The target was a polymorphic toxin type 50 domain-containing protein from Fusobacterium nucleatum, possibly a single domain of it: GINNTTQVTSQNPNASINKTQSGKVPLNVGKQGKHVVGHPNYIAGRSEVTDMQTASNILNDFQGTGQKIERDGKILKEIVDTQGKYTGVFVDEKTGQRSITSRFTIHYDSKGTAHIVPANPNPK

The starting design was a 67-residue minibinder: MSEVERELRALERELKALDEIEDELAEQLSASKDKEEREFLVKQIIKIDREIEAAEEKIIEIADENA

Computed backbone of the complex, before any changes:
């Protein structure tokens, strides 16, 4: 088998994201599903991405290009701006107000995967 | 270890714990067909997401102030 660095297979909850060892962190479909209409995990009334393919495209095209939040060499999240290439719906959790956005937060998890959440188009 | 470093490490541990809890909740949600159970799980996931975002924002704020 290929023991390459493009994928983290560890079950250790404290394992770091192996970003520096691979070119791409893969999508966490289960977590992403919270934000995809029609997915079993979909949660209505929150920020949305059109479909799983769009989420995958954003992650593959834009990971590594944004503002990174790091601690001890591990990336926690990354804010990217697709500049209109991909859009989603940001839902303000306090007001429920919906806004079209080209901004997304990439959330990196402890399994070496990530998922995408639409971000406020007009950050404070 | 400074107090700032201690606070950042505590926030990092919190984020890892919240992420693991959310993974478990998401698995339970995808497998659940009971409407009341799904509603409970959704509320818990929303709460966890809010806590994650707050912790991440605090990490950014602290790192900025002490860069």
């Amino acid at each position: 088998g290929i023991n390459n660095t493009t994928q983290v297979t560890s079950q250790n909850p404290n394992a770091s994201i192996n970003k520096t060892q691979s070119g791409k962190v893969p999508l966490n479909v289960g977590k992403q599903g919270k934000h995809v209409v029609g997915h079993p995990n979909y949660i209505a009334g929150r920020s949305e991405v059109t479909d799983m393919q769009t989420a995958s495209n954003i992650l593959n095209d834009f990971q590594g290009t944004g503002q990174k939040i790091e601690r001890d060499g591990k990336i926690l999240k990354e804010i990217v701006d697709t500049q209109g290439k991909y859009t989603g719906v940001f839902v303000d959790e306090k007001t429920g107000q919906r806004s079209i956005t080209s901004r997304f937060t990439i959330h990196y998890d402890s399994k070496g995967t990530a998922h995408i959440v639409p971000a406020n188009p007009n950050p404070k | 270890m400074s107090e700032v470093e201690r606070e950042l490490r505590a926030l990092e541990r919190e984020l890892k714990a919240l992420d693991e809890i959310e993974d478990e909740l998401a698995e339970q949600l995808s497998a659940s067909k009971d409407k009341e159970e799904r509603e409970f799980l959704v509320k818990q996931i929303i709460k966890i997401d809010r806590e994650i975002e707050a912790a991440e924002e605090k990490i950014i704020e602290i790192a900025d102030e002490n860069a």

The site on the target was rich in positive charge. Lys31 and Lys34 projected from a helix, strands carried Ile69, Arg71, Leu76 and Lys77, and loops supplied Pro40, Asn41, Ile43, Arg46, Ser110 and Lys111. The binder faced it with two helices bearing many acidic side chains. Every structure and every effect on binding described here came from a computational prediction, with nothing measured.

The first round combined E5Y and D23Q, both in the binder's first helix, and predicted affinity decreased. Glu5 had only grazed the target's Arg71, whereas Asp23 had formed salt bridges with its Lys31 and Lys111. The variant could not be placed reliably. Neutral glutamine cannot make salt bridges, which may have mattered, but the tyrosine could also have contributed.

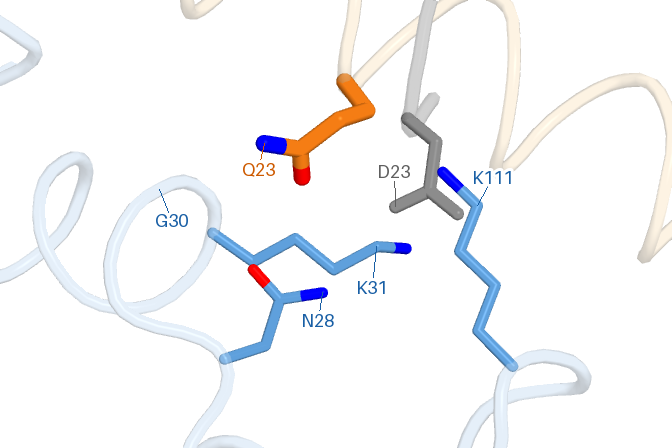
D23Q near the target's Asn28, Gly30, Lys31 and Lys111, with the old side chain in gray, the new one in orange and target residues in blue. Here and below, any dashes link polar atoms that lie close in one sampled model; the discussion ignores those that don't recur across predictions.

S30R, further along that helix, was predicted to destabilize the complex. Ser30 had made a backbone hydrogen bond with the target's Asn41, and no dependable binding mode emerged with arginine. A long cationic side chain may have been awkward so close to the loop.

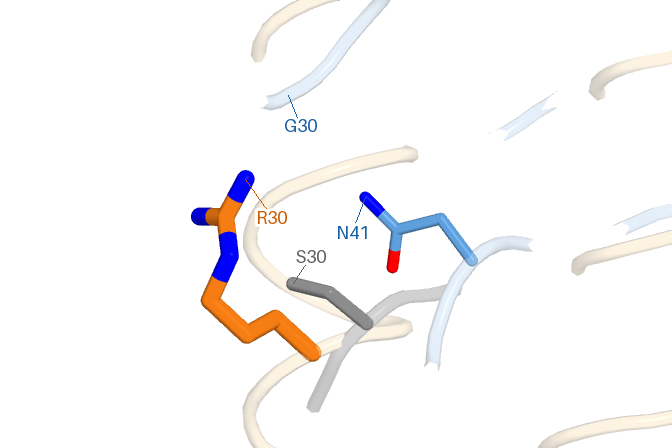
S30R beside the target's Gly30 and Asn41.

With D49W, in the second helix, the modelled interface deteriorated sharply. Asp49 had paired with the target's Lys34 and Arg46, while the tryptophan variant had no well-defined position. The large indole ring may have been hard to fit against those side chains.

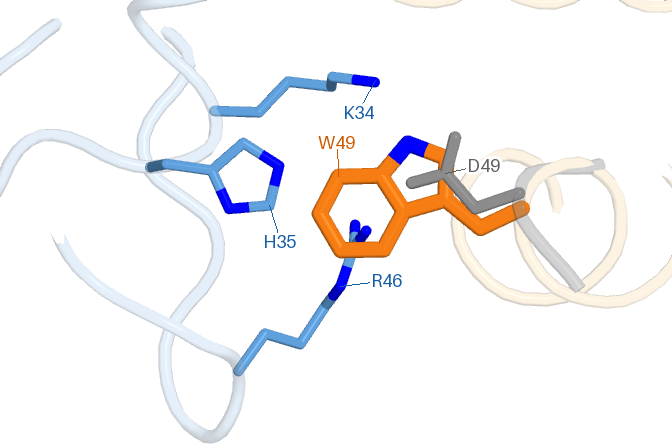
D49W laid onto the earlier design's pose, with the target's Lys34, His35 and Arg46.

R38W, also in the second helix, was predicted to be highly damaging. Arg38 had donated a hydrogen bond to the backbone of the target's Pro40. The variant's placement was uncertain, but a rigid ring would plausibly struggle to reproduce the reach of arginine.

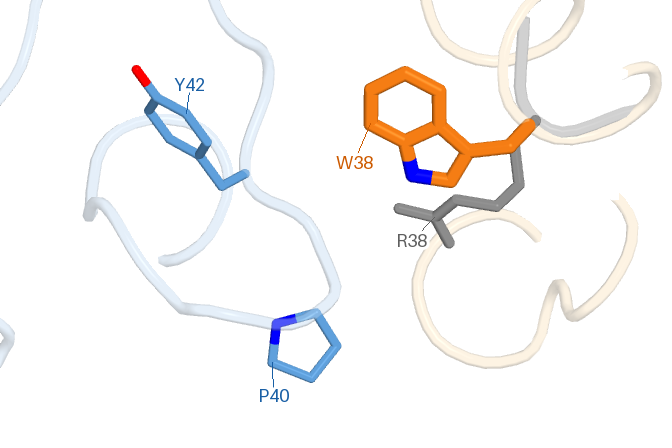
R38W superimposed on the earlier pose, near the target's Pro40 and Tyr42.

Predicted affinity fell steeply with L29D in the first helix. Leu29 had rested against the target's Asn41, and the aspartate variant yielded no trustworthy complex. Putting a short, charged group in place of a nonpolar one probably spoiled that packing.

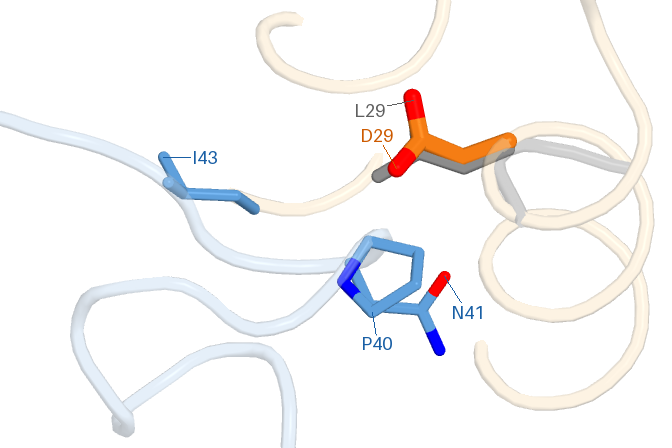
L29D overlaid on the earlier pose, with the target's Pro40, Asn41 and Ile43.

The next round tried E20Y, and the modelled interface deteriorated. Glu20, in the first helix, had merely brushed the target's Ser110, and tyrosine found no lasting partner. These contacts did not explain the loss, though removing negative charge near a basic surface might have played a part.

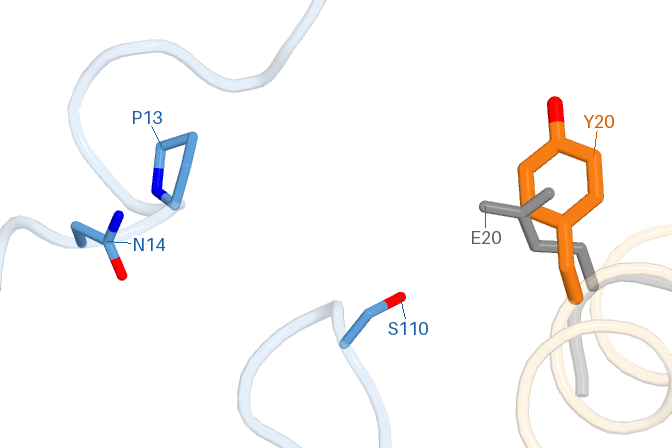
E20Y with the target's Pro13, Asn14 and Ser110.

L29I was predicted to destabilize the complex severely. Isoleucine is as hydrophobic as the leucine that had lain against the target's Asn41, yet the binder could no longer be positioned with confidence. Shape therefore seemed to count: isoleucine branches at the beta carbon and is somewhat less favorable in a helix.

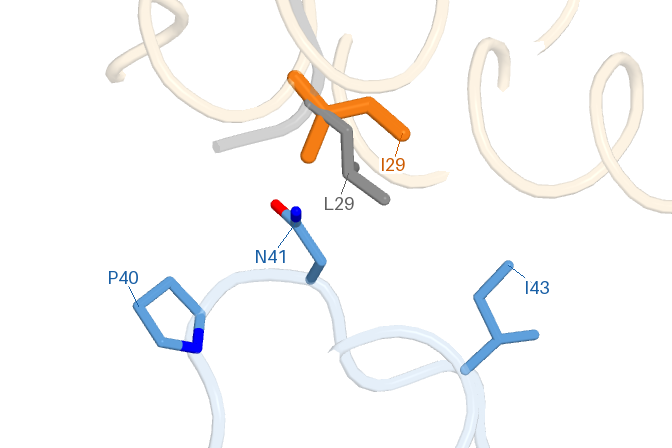
L29I placed on the earlier pose, beside the target's Pro40, Asn41 and Ile43.

L29T brought a large decrease in predicted affinity, again without a reliable structure. Threonine is beta-branched, smaller than leucine and more polar. Together, the substitutions here suggested that leucine's particular shape was needed, whether to fit the target's Asn41 loop or to support the binder's own helix.

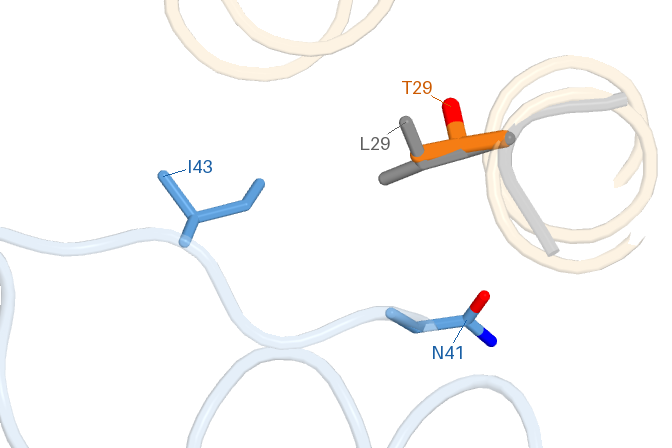
L29T mapped onto the earlier pose, with the target's Asn41 and Ile43.

E22R, in the first helix, was predicted to be very damaging. Glu22 had formed a salt bridge with the target's Lys34, and the variant settled into no convincing arrangement. Reversing the charge probably turned attraction into repulsion. The starting design was still the current lead.

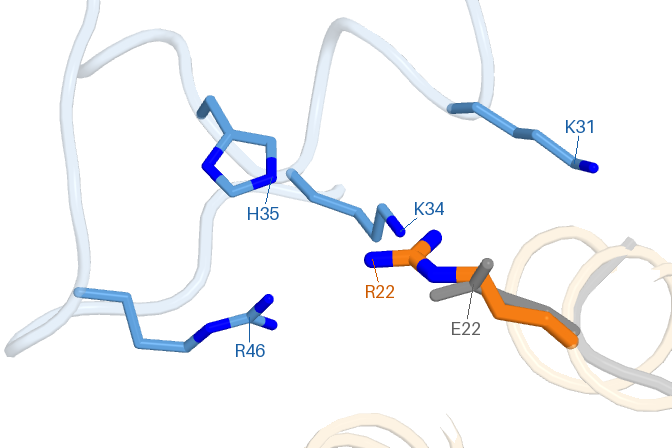
E22R laid over the earlier pose, with the target's Lys31, Lys34, His35 and Arg46.

With D49T, the modelled interface improved greatly, and this variant became the current lead. Threonine gave up the salt bridges to the target's Lys34 and Arg46 and made only glancing contact with them, while the whole binder shifted. Its Glu12 now paired with the target's Lys74, Glu22 paired with Lys31, and Asp23 hydrogen-bonded to Asn28. Binder Glu12 also escaped a like-charge approach to the target's Asp72, although Leu8 and Asp19 lost their packing on the target's Arg71 and Asp109, respectively. The benefit seemed to come from this repositioning, which a small residue may have allowed where tryptophan did not.

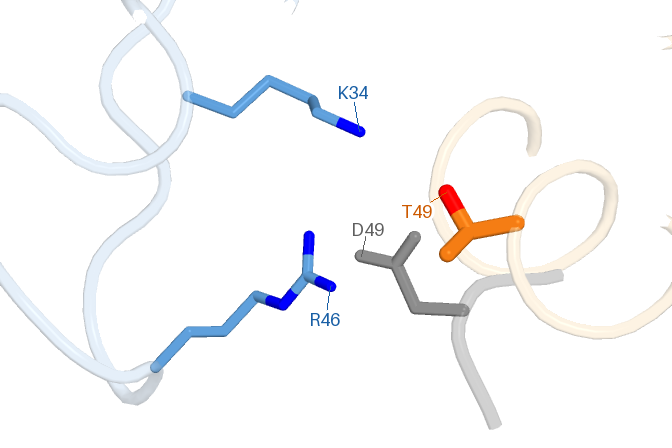
D49T with the target's Lys34 and Arg46.

Adding D23E and A26T to the first helix made predicted affinity drop sharply. Asp23 had engaged the target's Asn28, Lys31 and Lys111, while Ala26 had sat against its Gly30 and made a backbone hydrogen bond with its Asn41. The variant's binding mode was unresolved. Either the longer acid or the beta-branched threonine could have disturbed the fit.

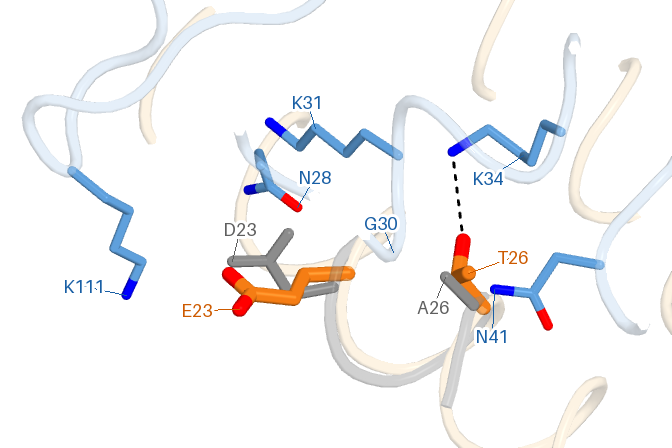
D23E and A26T among the target's Asn28, Gly30, Lys31, Lys34, Asn41 and Lys111.

A26L was predicted to be advantageous and joined D49T in the current lead. In place of alanine's contacts with the target's Gly30 and Asn41, leucine packed against Lys31, Lys34 and Asn41. Lysine has a long hydrocarbon stem, so leucine probably found useful nonpolar surface beneath the charges. Elsewhere, binder Leu8 regained the target's Arg71, binder Glu12 switched from Lys74 to Arg71, and binder Lys16 met Ser110. The binder's Asp23 lost its hydrogen bond to Asn28 and its packing on Lys111.

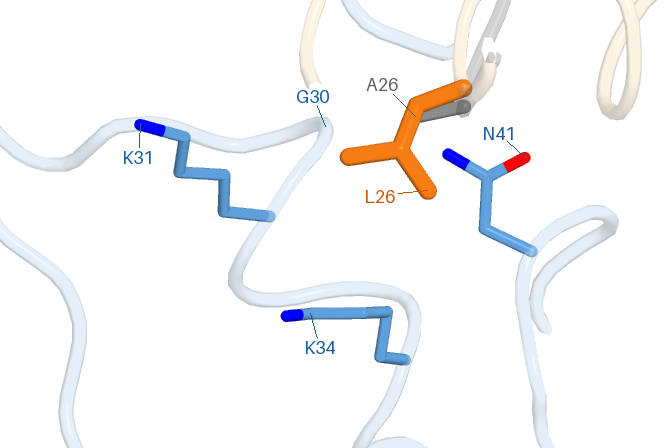
A26L with the target's Gly30, Lys31, Lys34 and Asn41.

E20D was predicted to be tolerated, with essentially no change, and was not kept. Glutamate had scarcely reached the target's Lys111, whereas aspartate lay against it and formed a salt bridge. Meanwhile, binder Glu12 lost its bridge to the target's Arg71, so the gain and loss may have cancelled.

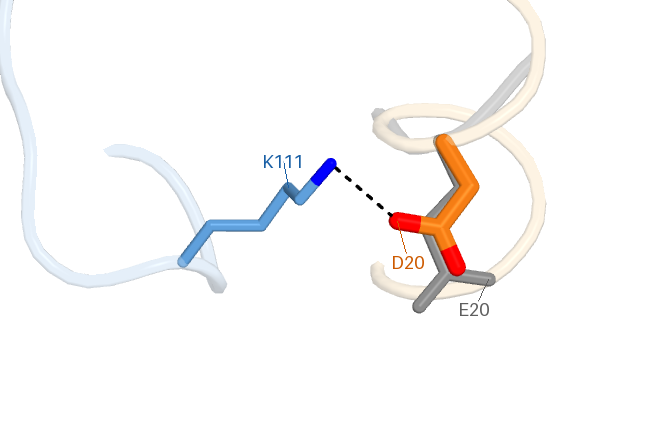
E20D next to the target's Lys111.

The following round paired T49D with E56K in the second helix and was predicted to stabilize the complex, giving a new current lead that retained A26L. The restored Asp49 again bridged the target's Lys34 and Arg46. Glu56 had paired with the target's Lys77, but Lys56 instead hydrogen-bonded to the backbone of its Leu76 and Tyr108, a role suited to a long side chain with an amino tip. Binder Glu53 gained a hydrogen bond to the target's His107, while binder Glu22 lost its packing on the target's Lys31 and Asp23 its salt bridge to that lysine. Neither substitution could be credited alone, but threonine at 49 was evidently dispensable in this setting.

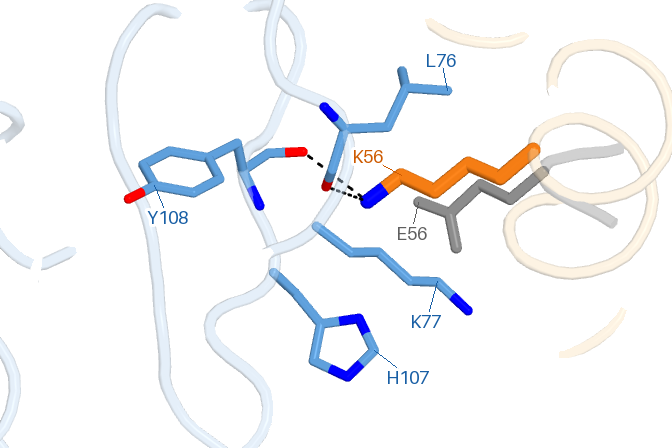
E56K with the target's Leu76, Lys77, His107 and Tyr108.

L26P made the modelled interface deteriorate drastically. Proline kept the contact with the target's Asn41 but lost leucine's packing on Lys31 and Lys34, and binder Ser30 lost its hydrogen bond to Asn41. Proline lacks an amide hydrogen and probably distorted the first helix as well. Binder Glu22 regained packing on the target's Lys31, and Glu5 gained a salt bridge to Arg71 while nearing the acidic Asp72, but these changes did not compensate.

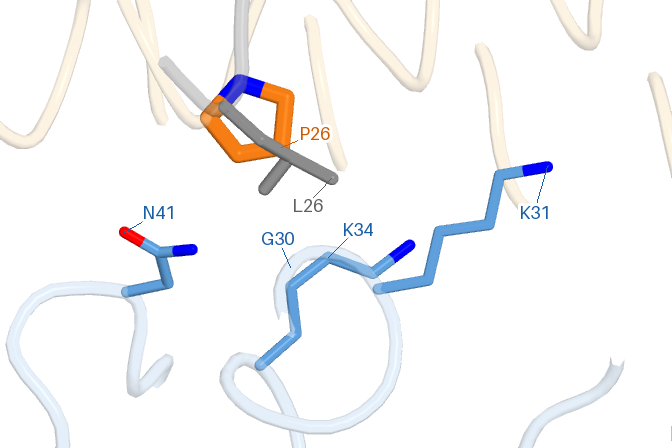
L26P with the target's Gly30, Lys31, Lys34 and Asn41.

E12D, in the first helix, left predicted affinity about level and was not adopted. Glu12 had by then only skimmed the target's Lys74, and aspartate formed a salt bridge with its Arg71. Such a pair at the edge of the interface may gain little over contact with water.

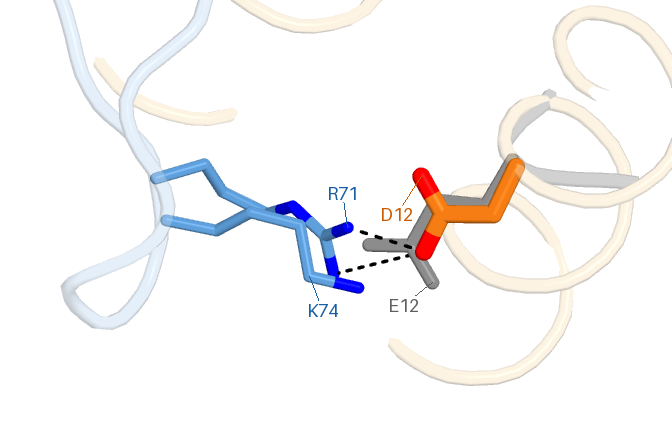
E12D with the target's Arg71 and Lys74.

The best design overall came from the T49D and E56K round. It differed from the start only by A26L and E56K, and its confidently modelled interface was greatly improved over the original: MSEVERELRALERELKALDEIEDELLEQLSASKDKEEREFLVKQIIKIDREIEAAKEKIIEIADENA

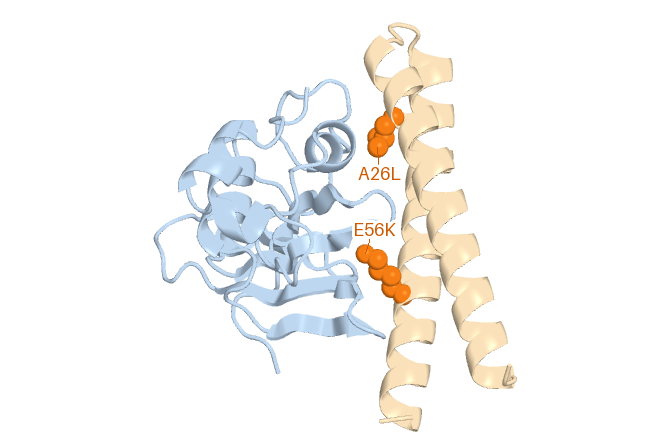
The whole final complex, with the target in pale blue, the binder in pale orange and the side chains that differ from the start as orange spheres.

For this target, the predictions favored acidic binder residues at 19, 22 and 23, facing the target's Lys31, Lys34 and Lys111, and a leucine at 26 against the stems of Lys31 and Lys34. Along the target's loop from Pro40 to Ile43, they favored keeping binder Leu29, Ser30 and Arg38, with the untested Val42 and Ile46 covering Ile43. Binder position 49 suited a small residue, either threonine or, alongside Leu26 and Lys56, aspartate. Lys56 reached the target's strand backbone, while binder Glu53 paired with Lys77, and binder Leu8, Ile59 and Ile60 supplied nonpolar contact around the target's Ile69, Arg71 and Leu76.

The predictions argued against a positive charge at binder position 22, arginine at 30, aromatic residues at 20, 38 or 49, proline at 26, and even a conservative replacement of Leu29. Extra salt bridges from positions 12 and 20 brought no net predicted benefit.